The target is a DUF374 domain-containing protein from an Anaerolineales bacterium, possibly a single domain of it. Its site combines helical surface with neighbouring loops, and the design is a 64-residue minibinder.

Target: MRVIDRIKGLILAFYARIIQRTAPLTIEGWEHVSKAFAADNPILFTVWHGQQHLLFALAETYLDTSKFVLIVVGDHRQQVLESFAASIGVSTIPISMDDNSFAGARSLIELINELRKGRYSLIAPDGPDGPPRIPKRGTAFIANRAQALVIPLAAYSPFAYRLRRWDRYSLPLPFARIYCSVRPPFLVSRDADLDLLLEQITGEINIANERAEAMSKRRK

Starting binder: MDFFSEEKAKKYLELLKKGKLKSEKDVIIAAVIVFMSGNEKLIEEAKKYFKENGYEKLWKDLFE

Predicted starting complex, target first:
């Protein structure tokens, strides 16, 4: 790992700790998370790609990050993201960019195996490259083969800094409230229809987004 | 980015059929690439290959 990328990852982790101490959280459906952690199932959180960083910034305060494994896309950002994840106690599965089909399939299989061991993960169905809020089949495949407990959610911050990207990637700001809506978990059976499962996941994430935004409007 | 495009599925199905894949791990990865393409014709070809080469149980464990 290059020294500059390690430093950048540590800076991201330091920033996340600033956010954890300064950005208030308003959350609906936390009981769904706490109940899921008491269950003896693998857990797969699902969220749209542009909202992930709001959740990463809060992770150390609210979650046992040592149980989490995340897929990291292999480009010039990979080492920075690995350093960030390690700094907040999250394990990573990297994807090589040399052959995206082979690396993609290998990472899906590896993630399924980690989930079956009792680890937790988070997947953005519209990632890594969009289009925004258009899901890819990988999320449903992972959830099905791991027989995971799926927890759809959304995070929204009205004052977040939004990057000019396909996903309008939201960076949290200090003192800017984060709204989170967590949907009721559902267990995925081995014989699930993957297209119907993906539709269910997508619909629940969209409901979570509507609820998170509604919460922000009610607080003025 | 098309991790699981039909074009890639055809490539890896051909490699599978020709015995060009070096390990069981790579055979499994190729099967996943074909399965995730969503092309039922290619998926059935891969399933047939697994059945004919004594891997029917592995296919069921992976996808069924």
């Amino acid at each position: 790992m290059r020294v500059i990328d390690r430093i950048k990852g540590l800076i991201l982790a330091f920033y996340a700790r600033i956010i954890q101490r300064t950005a208030p959280l308003t959350i609906e459906g936390w009981e769904h998370v706490s109940k899921a952690f008491a269950a003896d199932n693998p857990i797969l959180f699902t969220v749209w790609h542009g909202q992930q960083h709001l959740l990463f910034a809060l992770a150390e305060t609210y979650l046992d990050t040592s149980k989490f494994v995340l897929i990291v896309v292999g480009d010039h950002r990979q080492q920075v993201l690995e350093s960030f994840a390690a700094s907040i106690g999250v394990s990573t599965i990297p994807i090589s960019m040399d052959d995206n089909s082979f690396a993609g399939a290998r990472s899906l299989i590896e993630l399924i195996n980690e989930l079956r061991k009792g680890r937790y993960s988070l997947i953005a169905p519209d990632g890594p490259d969009g289009p925004p809020r258009i899901p890819k089949r990988g999320t449903a495949f992972i959830a099905n083969r791991a027989q995971a407990l799926v927890i759809p959610l959304a995070a929204y911050s009205p004052f977040a800094y939004r990057l000019r990207r396909w996903d309008r990637y939201s960076l949290p700001l200090p003192f800017a409230r984060i709204y989170c809506s967590v949907r009721p978990p559902f267990l995925v059976s081995r014989d699930a229809d993957l297209d119907l499962l993906l539709e269910q996941i997508t619909g629940e994430i969209n409901i979570a987004n509507e609820r998170a935004e509604a919460m922000s409007k009610r607080r003025k | 980015m098309d991790f699981f495009s039909e074009e890639k599925a055809k490539k890896y199905l051909e490699l599978l059929k020709k015995g060009k894949l070096k390990s069981e791990k790579d055979v499994i990865i190729a099967a996943v690439i074909v399965f995730m393409s969503g092309n039922e014709k290619l998926i059935e070809e891969a399933k047939k290959y697994f059945k004919e080469n004594g891997y029917e149980k592995l296919w069921k464990d992976l996808f069924e």

Residues numbered up to 64 are the binder's, and all higher numbers are the target's. Initially, the binder's N-terminal loop and helix 1 lie along target residues D99 to L108, helix 2 spans F102 to F141, and the C-terminus meets R145 and R190. All structures and binding outcomes here are computed predictions, not assay results. Each mutant is made from and compared with the baseline, the best design so far.

## Mutant 1

M1G, K25M, F35I and L62F leave computed binding about level. In the N-terminal loop, G1 loses packing on N100 but keeps the backbone hydrogen bond to D129, which needs no side chain. F62 likewise keeps its backbone bond to R145. On helix 2, M25 only grazes the target, and I35 holds F141 but not L194. The baseline stays.

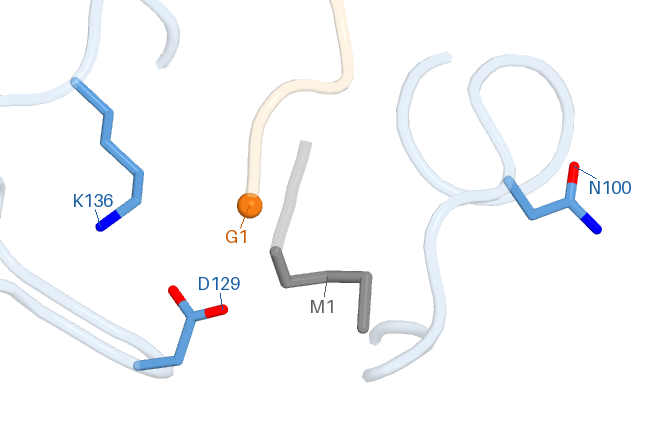
M1G near target N100, D129 and K136, with the old side chain gray, the new one orange and target residues blue. Only one of the repeated predictions is pictured each time, with dashes for its possible hydrogen bonds; a bond that most other predictions lack is treated as absent in the text.

## Mutant 2

With M1S, K8E, I29T and I33V, computed binding goes up. S1 keeps the bond to D129, and E8 on helix 1 adds a hydrogen bond to the S101 backbone. The smaller T29 adds A105 to its contacts with F102 and R106, while V33 trades A105 for F102. Binder D26 and D61 gain salt bridges to R106 and R190. Helix 2 may sit more snugly, though no edit is isolated. All four carry forward.

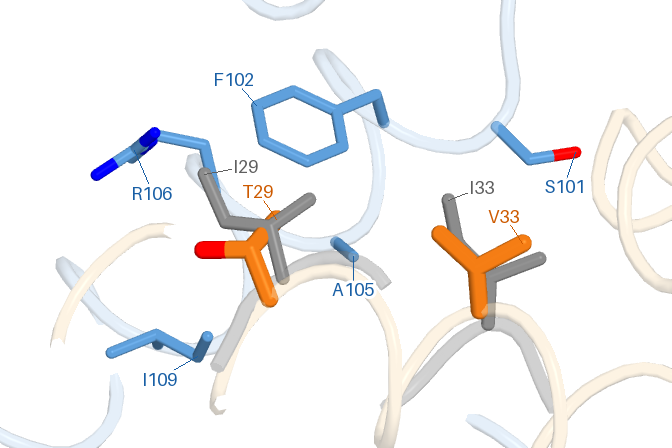
I29T and I33V beside target S101, F102, A105 and R106.

## Mutant 3

F4M, A30F, V33A and F35R send computed binding sharply down, with no reliable placement on the target. The edits remove the F4 ring from S101, G104, A105 and L108, shorten V33, add bulk near F102 and put a charge against hydrophobic F141 and L194. Any could be responsible, and none is kept.

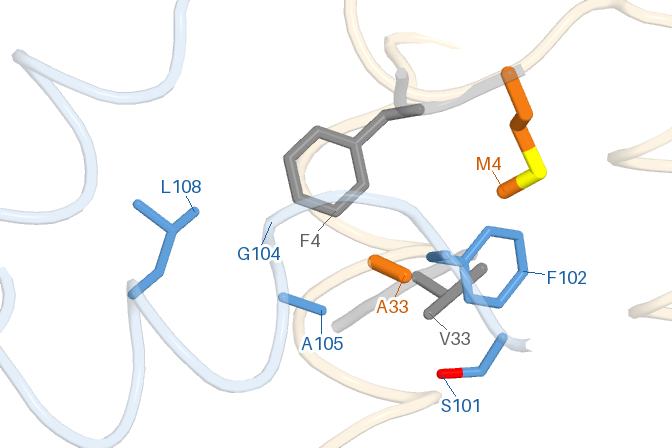
F4M and V33A near target S101, F102, G104, A105 and L108.

## Mutant 4

Computed binding drops steeply with D2N and F35M, and the complex becomes uncertain. Baseline D2 only brushes D129, whereas F35 rests on F141 and L194. Replacing that ring with flexible methionine seems the likelier cause, but the pair is discarded without being separated.

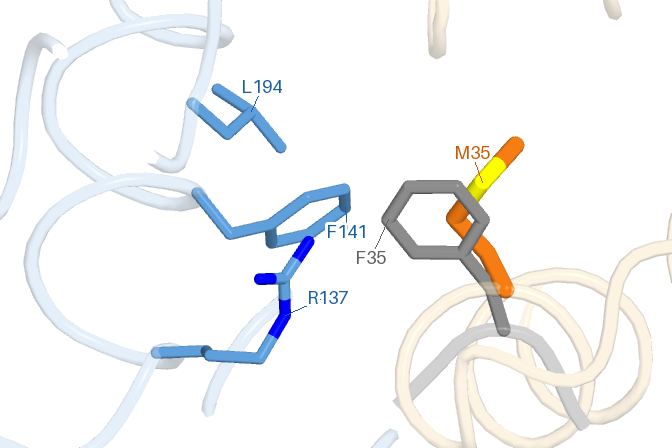
F35M near target R137, F141 and L194.

## Mutant 5

F4L, Y12R, T29D and V32T together bring computed binding far down. No dependable model emerges. The baseline has Y12 and T29 against F102, and V32 against A105, I109 and F141. Charged or polar replacements probably suit these nonpolar surfaces poorly, and position 4 also loses its ring. The edits are dropped.

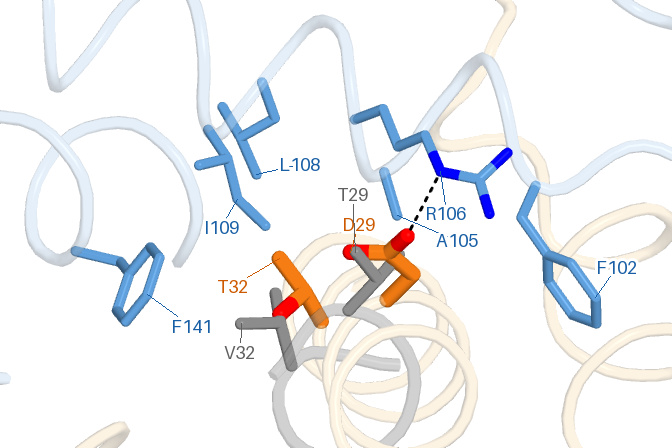
T29D and V32T facing target F102, A105, R106, I109 and F141.

## Mutant 6

For D2W, F3V, D26F and V32I, computed binding falls heavily and the binder's position is unresolved. D26F removes the salt bridge to R106, F3V shrinks a side chain lying on I95, M97 and G104, and the other two add bulk. Their effects cannot be separated, and the baseline stands.

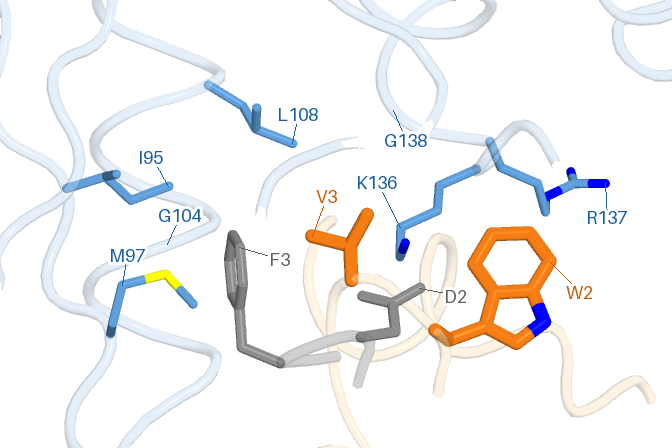
F3V and D2W, laid onto the earlier design's pose, near target I95, M97, G104, K136 and R137.

## Mutant 7

F35V alone takes computed binding a long way down, leaving no trustworthy pose, and is not kept. Valine may be too short to cover F141. Isoleucine, just one carbon larger, still reaches that ring in mutant 1, albeit alongside other edits.

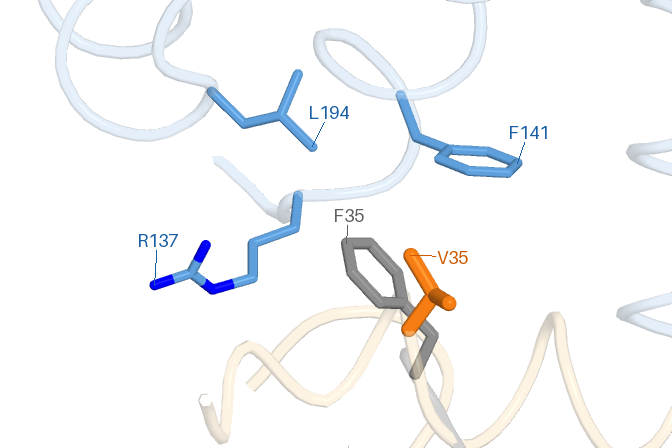
F35V beside target F141 and L194.

## Mutant 8

Under D26V, T29W, D61Y and L62E, computed binding goes down sharply, without a credible docked structure. The acids that pair with R106 and R190 are gone, and tryptophan may crowd the space T29 fills among F102, A105 and R106. The baseline is unchanged.

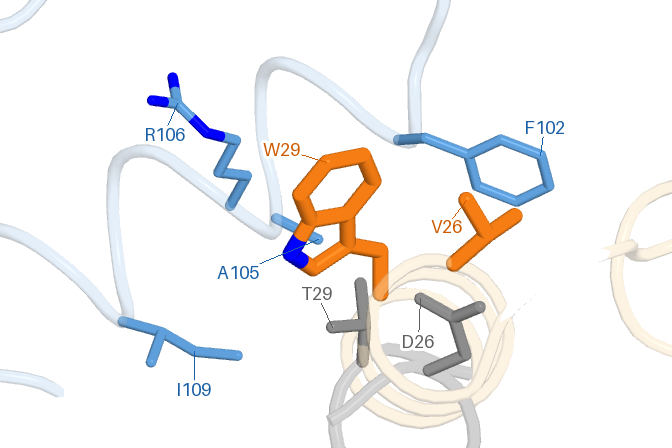
T29W and D26V near target F102, A105 and R106.

## Mutant 9

The single edit F63L, in helix 4, lowers computed binding greatly. Leucine still packs on F141 and adds a backbone bond to R145, so local contacts do not explain the drop. Elsewhere, the S1 bond to D129, F4 on G104 and F35 on L194 are lost, suggesting that the whole binder shifts. F63 stays.

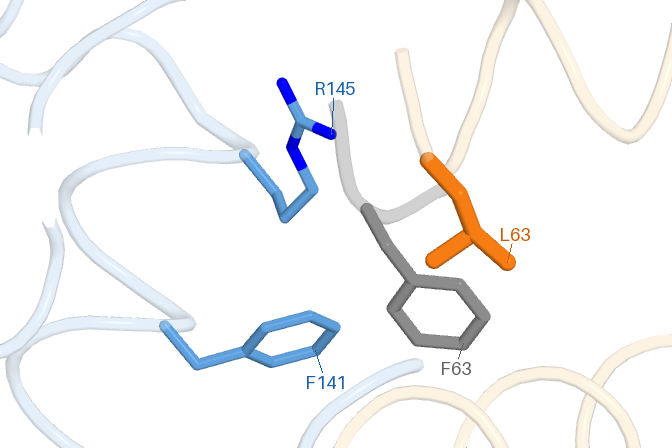
F63L beside target F141 and R145.

## Mutant 10

F3P with F35I raises computed binding. P3 rests on S101, giving up the old backbone bond there and the packing on I95, M97 and G104. I35 keeps only F141. Binder E8 gains a hydrogen bond to S101 and M36 reaches L108, while D61 releases R145 and R190, and F63 leaves F141. With such mixed changes the cause is unclear, though proline may stiffen the loop. Both edits join the baseline.

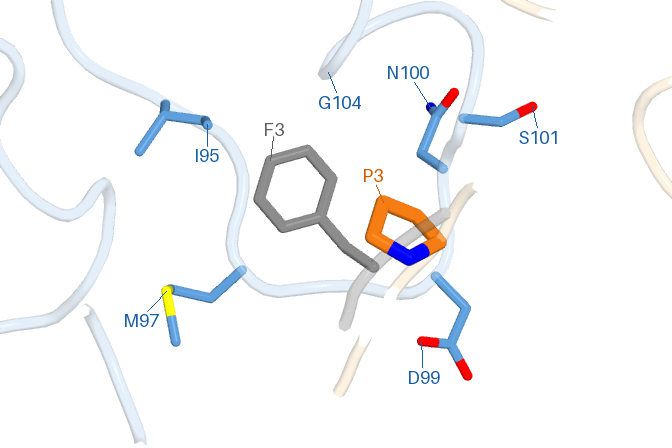
F3P near target I95, M97, S101 and G104.

## Mutant 11

Computed binding rises with M36L and E64D. On helix 2, L36 keeps packing on R137 and F141 but loses L108 and the backbone bond to R137. Terminal D64 now bonds through its backbone to R145 as well as R190, which may anchor the tail better. Both edits are retained.

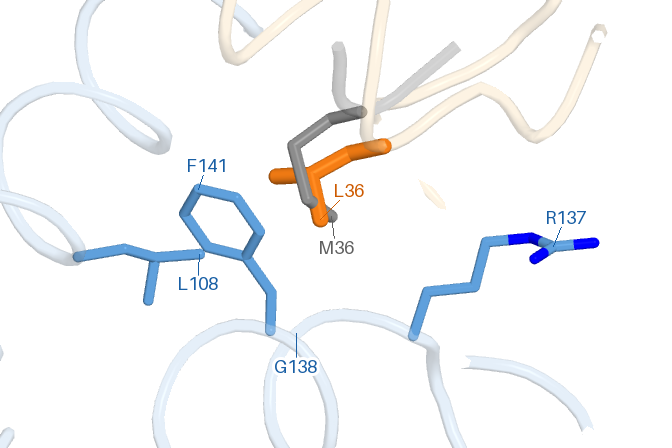
M36L beside target L108, R137 and F141.

## Mutant 12

S5T, I28L, L36M and F63L move computed binding up. T5, like the serine before it, makes no lasting contact. L28 packs on I109, which isoleucine only skimmed, and the restored M36 regains L108, so better hydrophobic coverage is a plausible cause. L63 keeps the backbone bond to R145, while L62 loses its own. F63L, costly in mutant 9, is thus tolerated in this setting. All four carry forward.

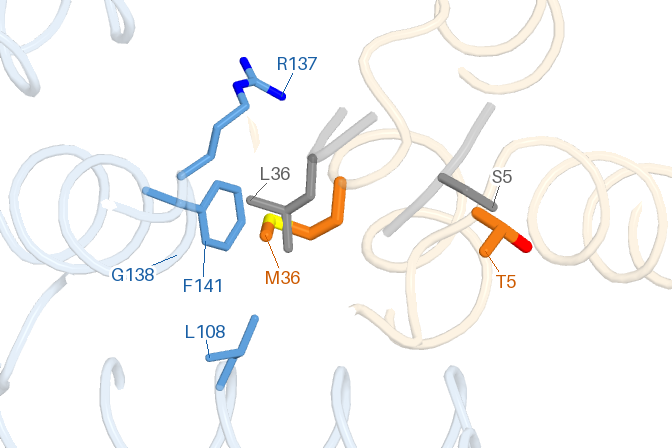
L36M and S5T, with target L108, R137, G138 and F141.

## Mutant 13

L28M and M36W cut computed binding severely, and no convincing complex is predicted. Tryptophan may be too bulky where methionine fits among L108, R137 and F141, though the change facing I109 could also matter. Neither edit is kept.

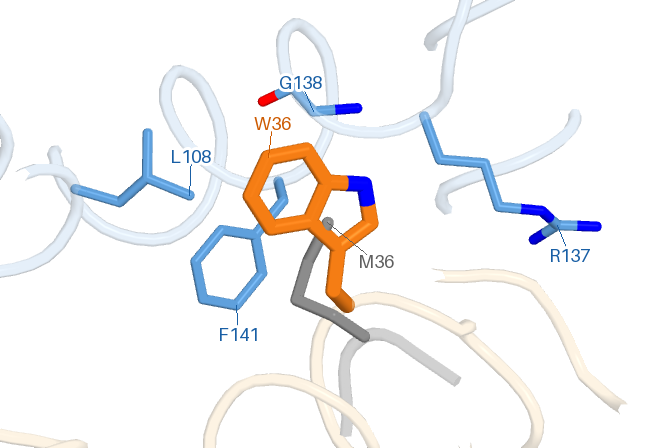
M36W near target L108, R137 and F141.

## Mutant 14

With D26R, A30F, V32I and G38S, computed binding goes far down and the pose is in doubt. D26R turns a salt bridge with R106 into likely repulsion. The other edits enlarge residues near F102, on the A105/I109/F141 patch and beside R137, possibly crowding the interface. The baseline holds.

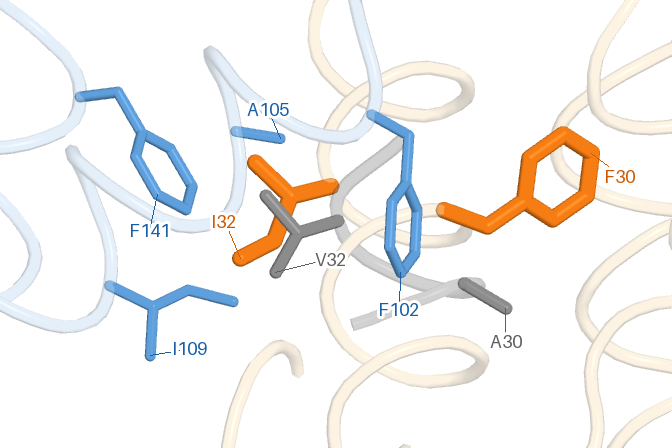
V32I and A30F facing target F102, A105, I109 and F141.

## Mutant 15

I35Y by itself lifts computed binding. Tyrosine packs on F141, as isoleucine did, but offers a broad aromatic face. Binder L62 now packs on I109 and I112 and regains its backbone bond to R145, while M36 loses L108. The benefit may come partly from reseating helix 4. Y35 enters the baseline.

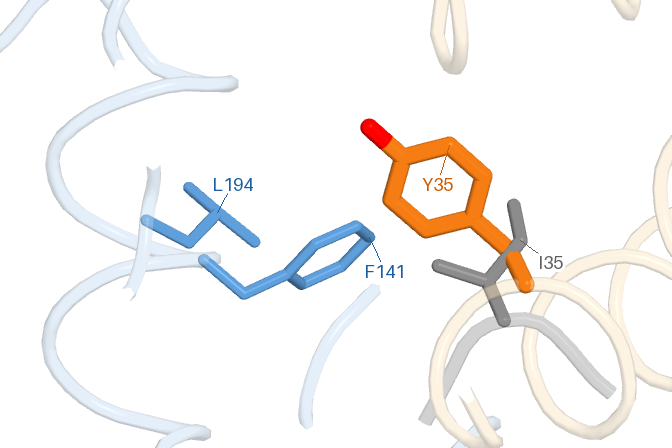
I35Y beside target F141 and L194.

## Mutant 16

After F4K, E6K, K25N and T29A, computed binding is down by a wide margin. K4 holds none of the phenylalanine's contacts, and A29 loses A105 and the threonine's hydrogen bond to R106. N25 removes a like charge near R106 but also the packing there, and position 6 stays clear of the target. Lost packing probably outweighs any charge relief. The edits are dropped.

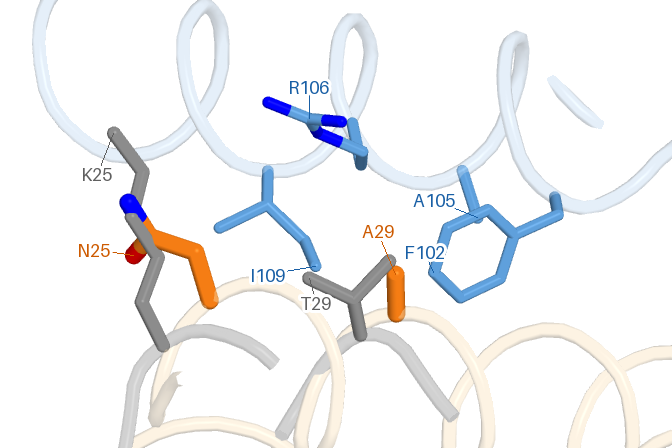
T29A and K25N near target F102, A105 and R106.

## Final design

Mutant 15 is the best overall, with computed binding far above the start and a confidently predicted interface.

Final binder: SDPFTEEEAKKYLELLKKGKLKSEKDVLTAAVVVYMSGNEKLIEEAKKYFKENGYEKLWKDLLD

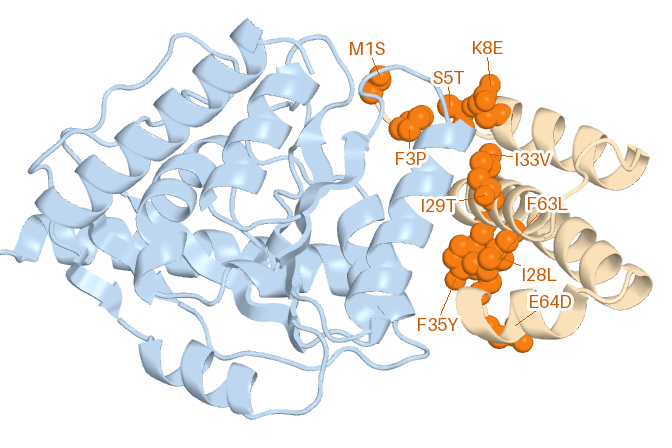
The final complex, with the target pale blue, the binder pale orange and side chains that differ from the start as orange spheres.

The predictions favor a close-fitting hydrophobic core on helix 2: leucine at 28 on I109, valine at 32 on A105, I109 and F141, and methionine or leucine at 36 on R137 and F141. Position 35 has the most direct evidence. Facing F141, tyrosine beats isoleucine, and valine falls far below phenylalanine.

Around target S101 and F102, the favored designs keep aromatic F4 and Y12, compact P3, T29 and V33, and hydrogen-bonding E8. Acids suit the flanking arginines, with D26 paired to R106 and D61 finally to R116. The C-terminal backbone bonds to R145 and R190, while L62 and L63 cover I109, I112 and F141, although leucine at 63 depends on its context.

The predictions argue against replacing F4 or D26, putting charges on the nonpolar patches, or adding large rings at 29, 30 or 36. These cautions come from combined edits, so each is an inference.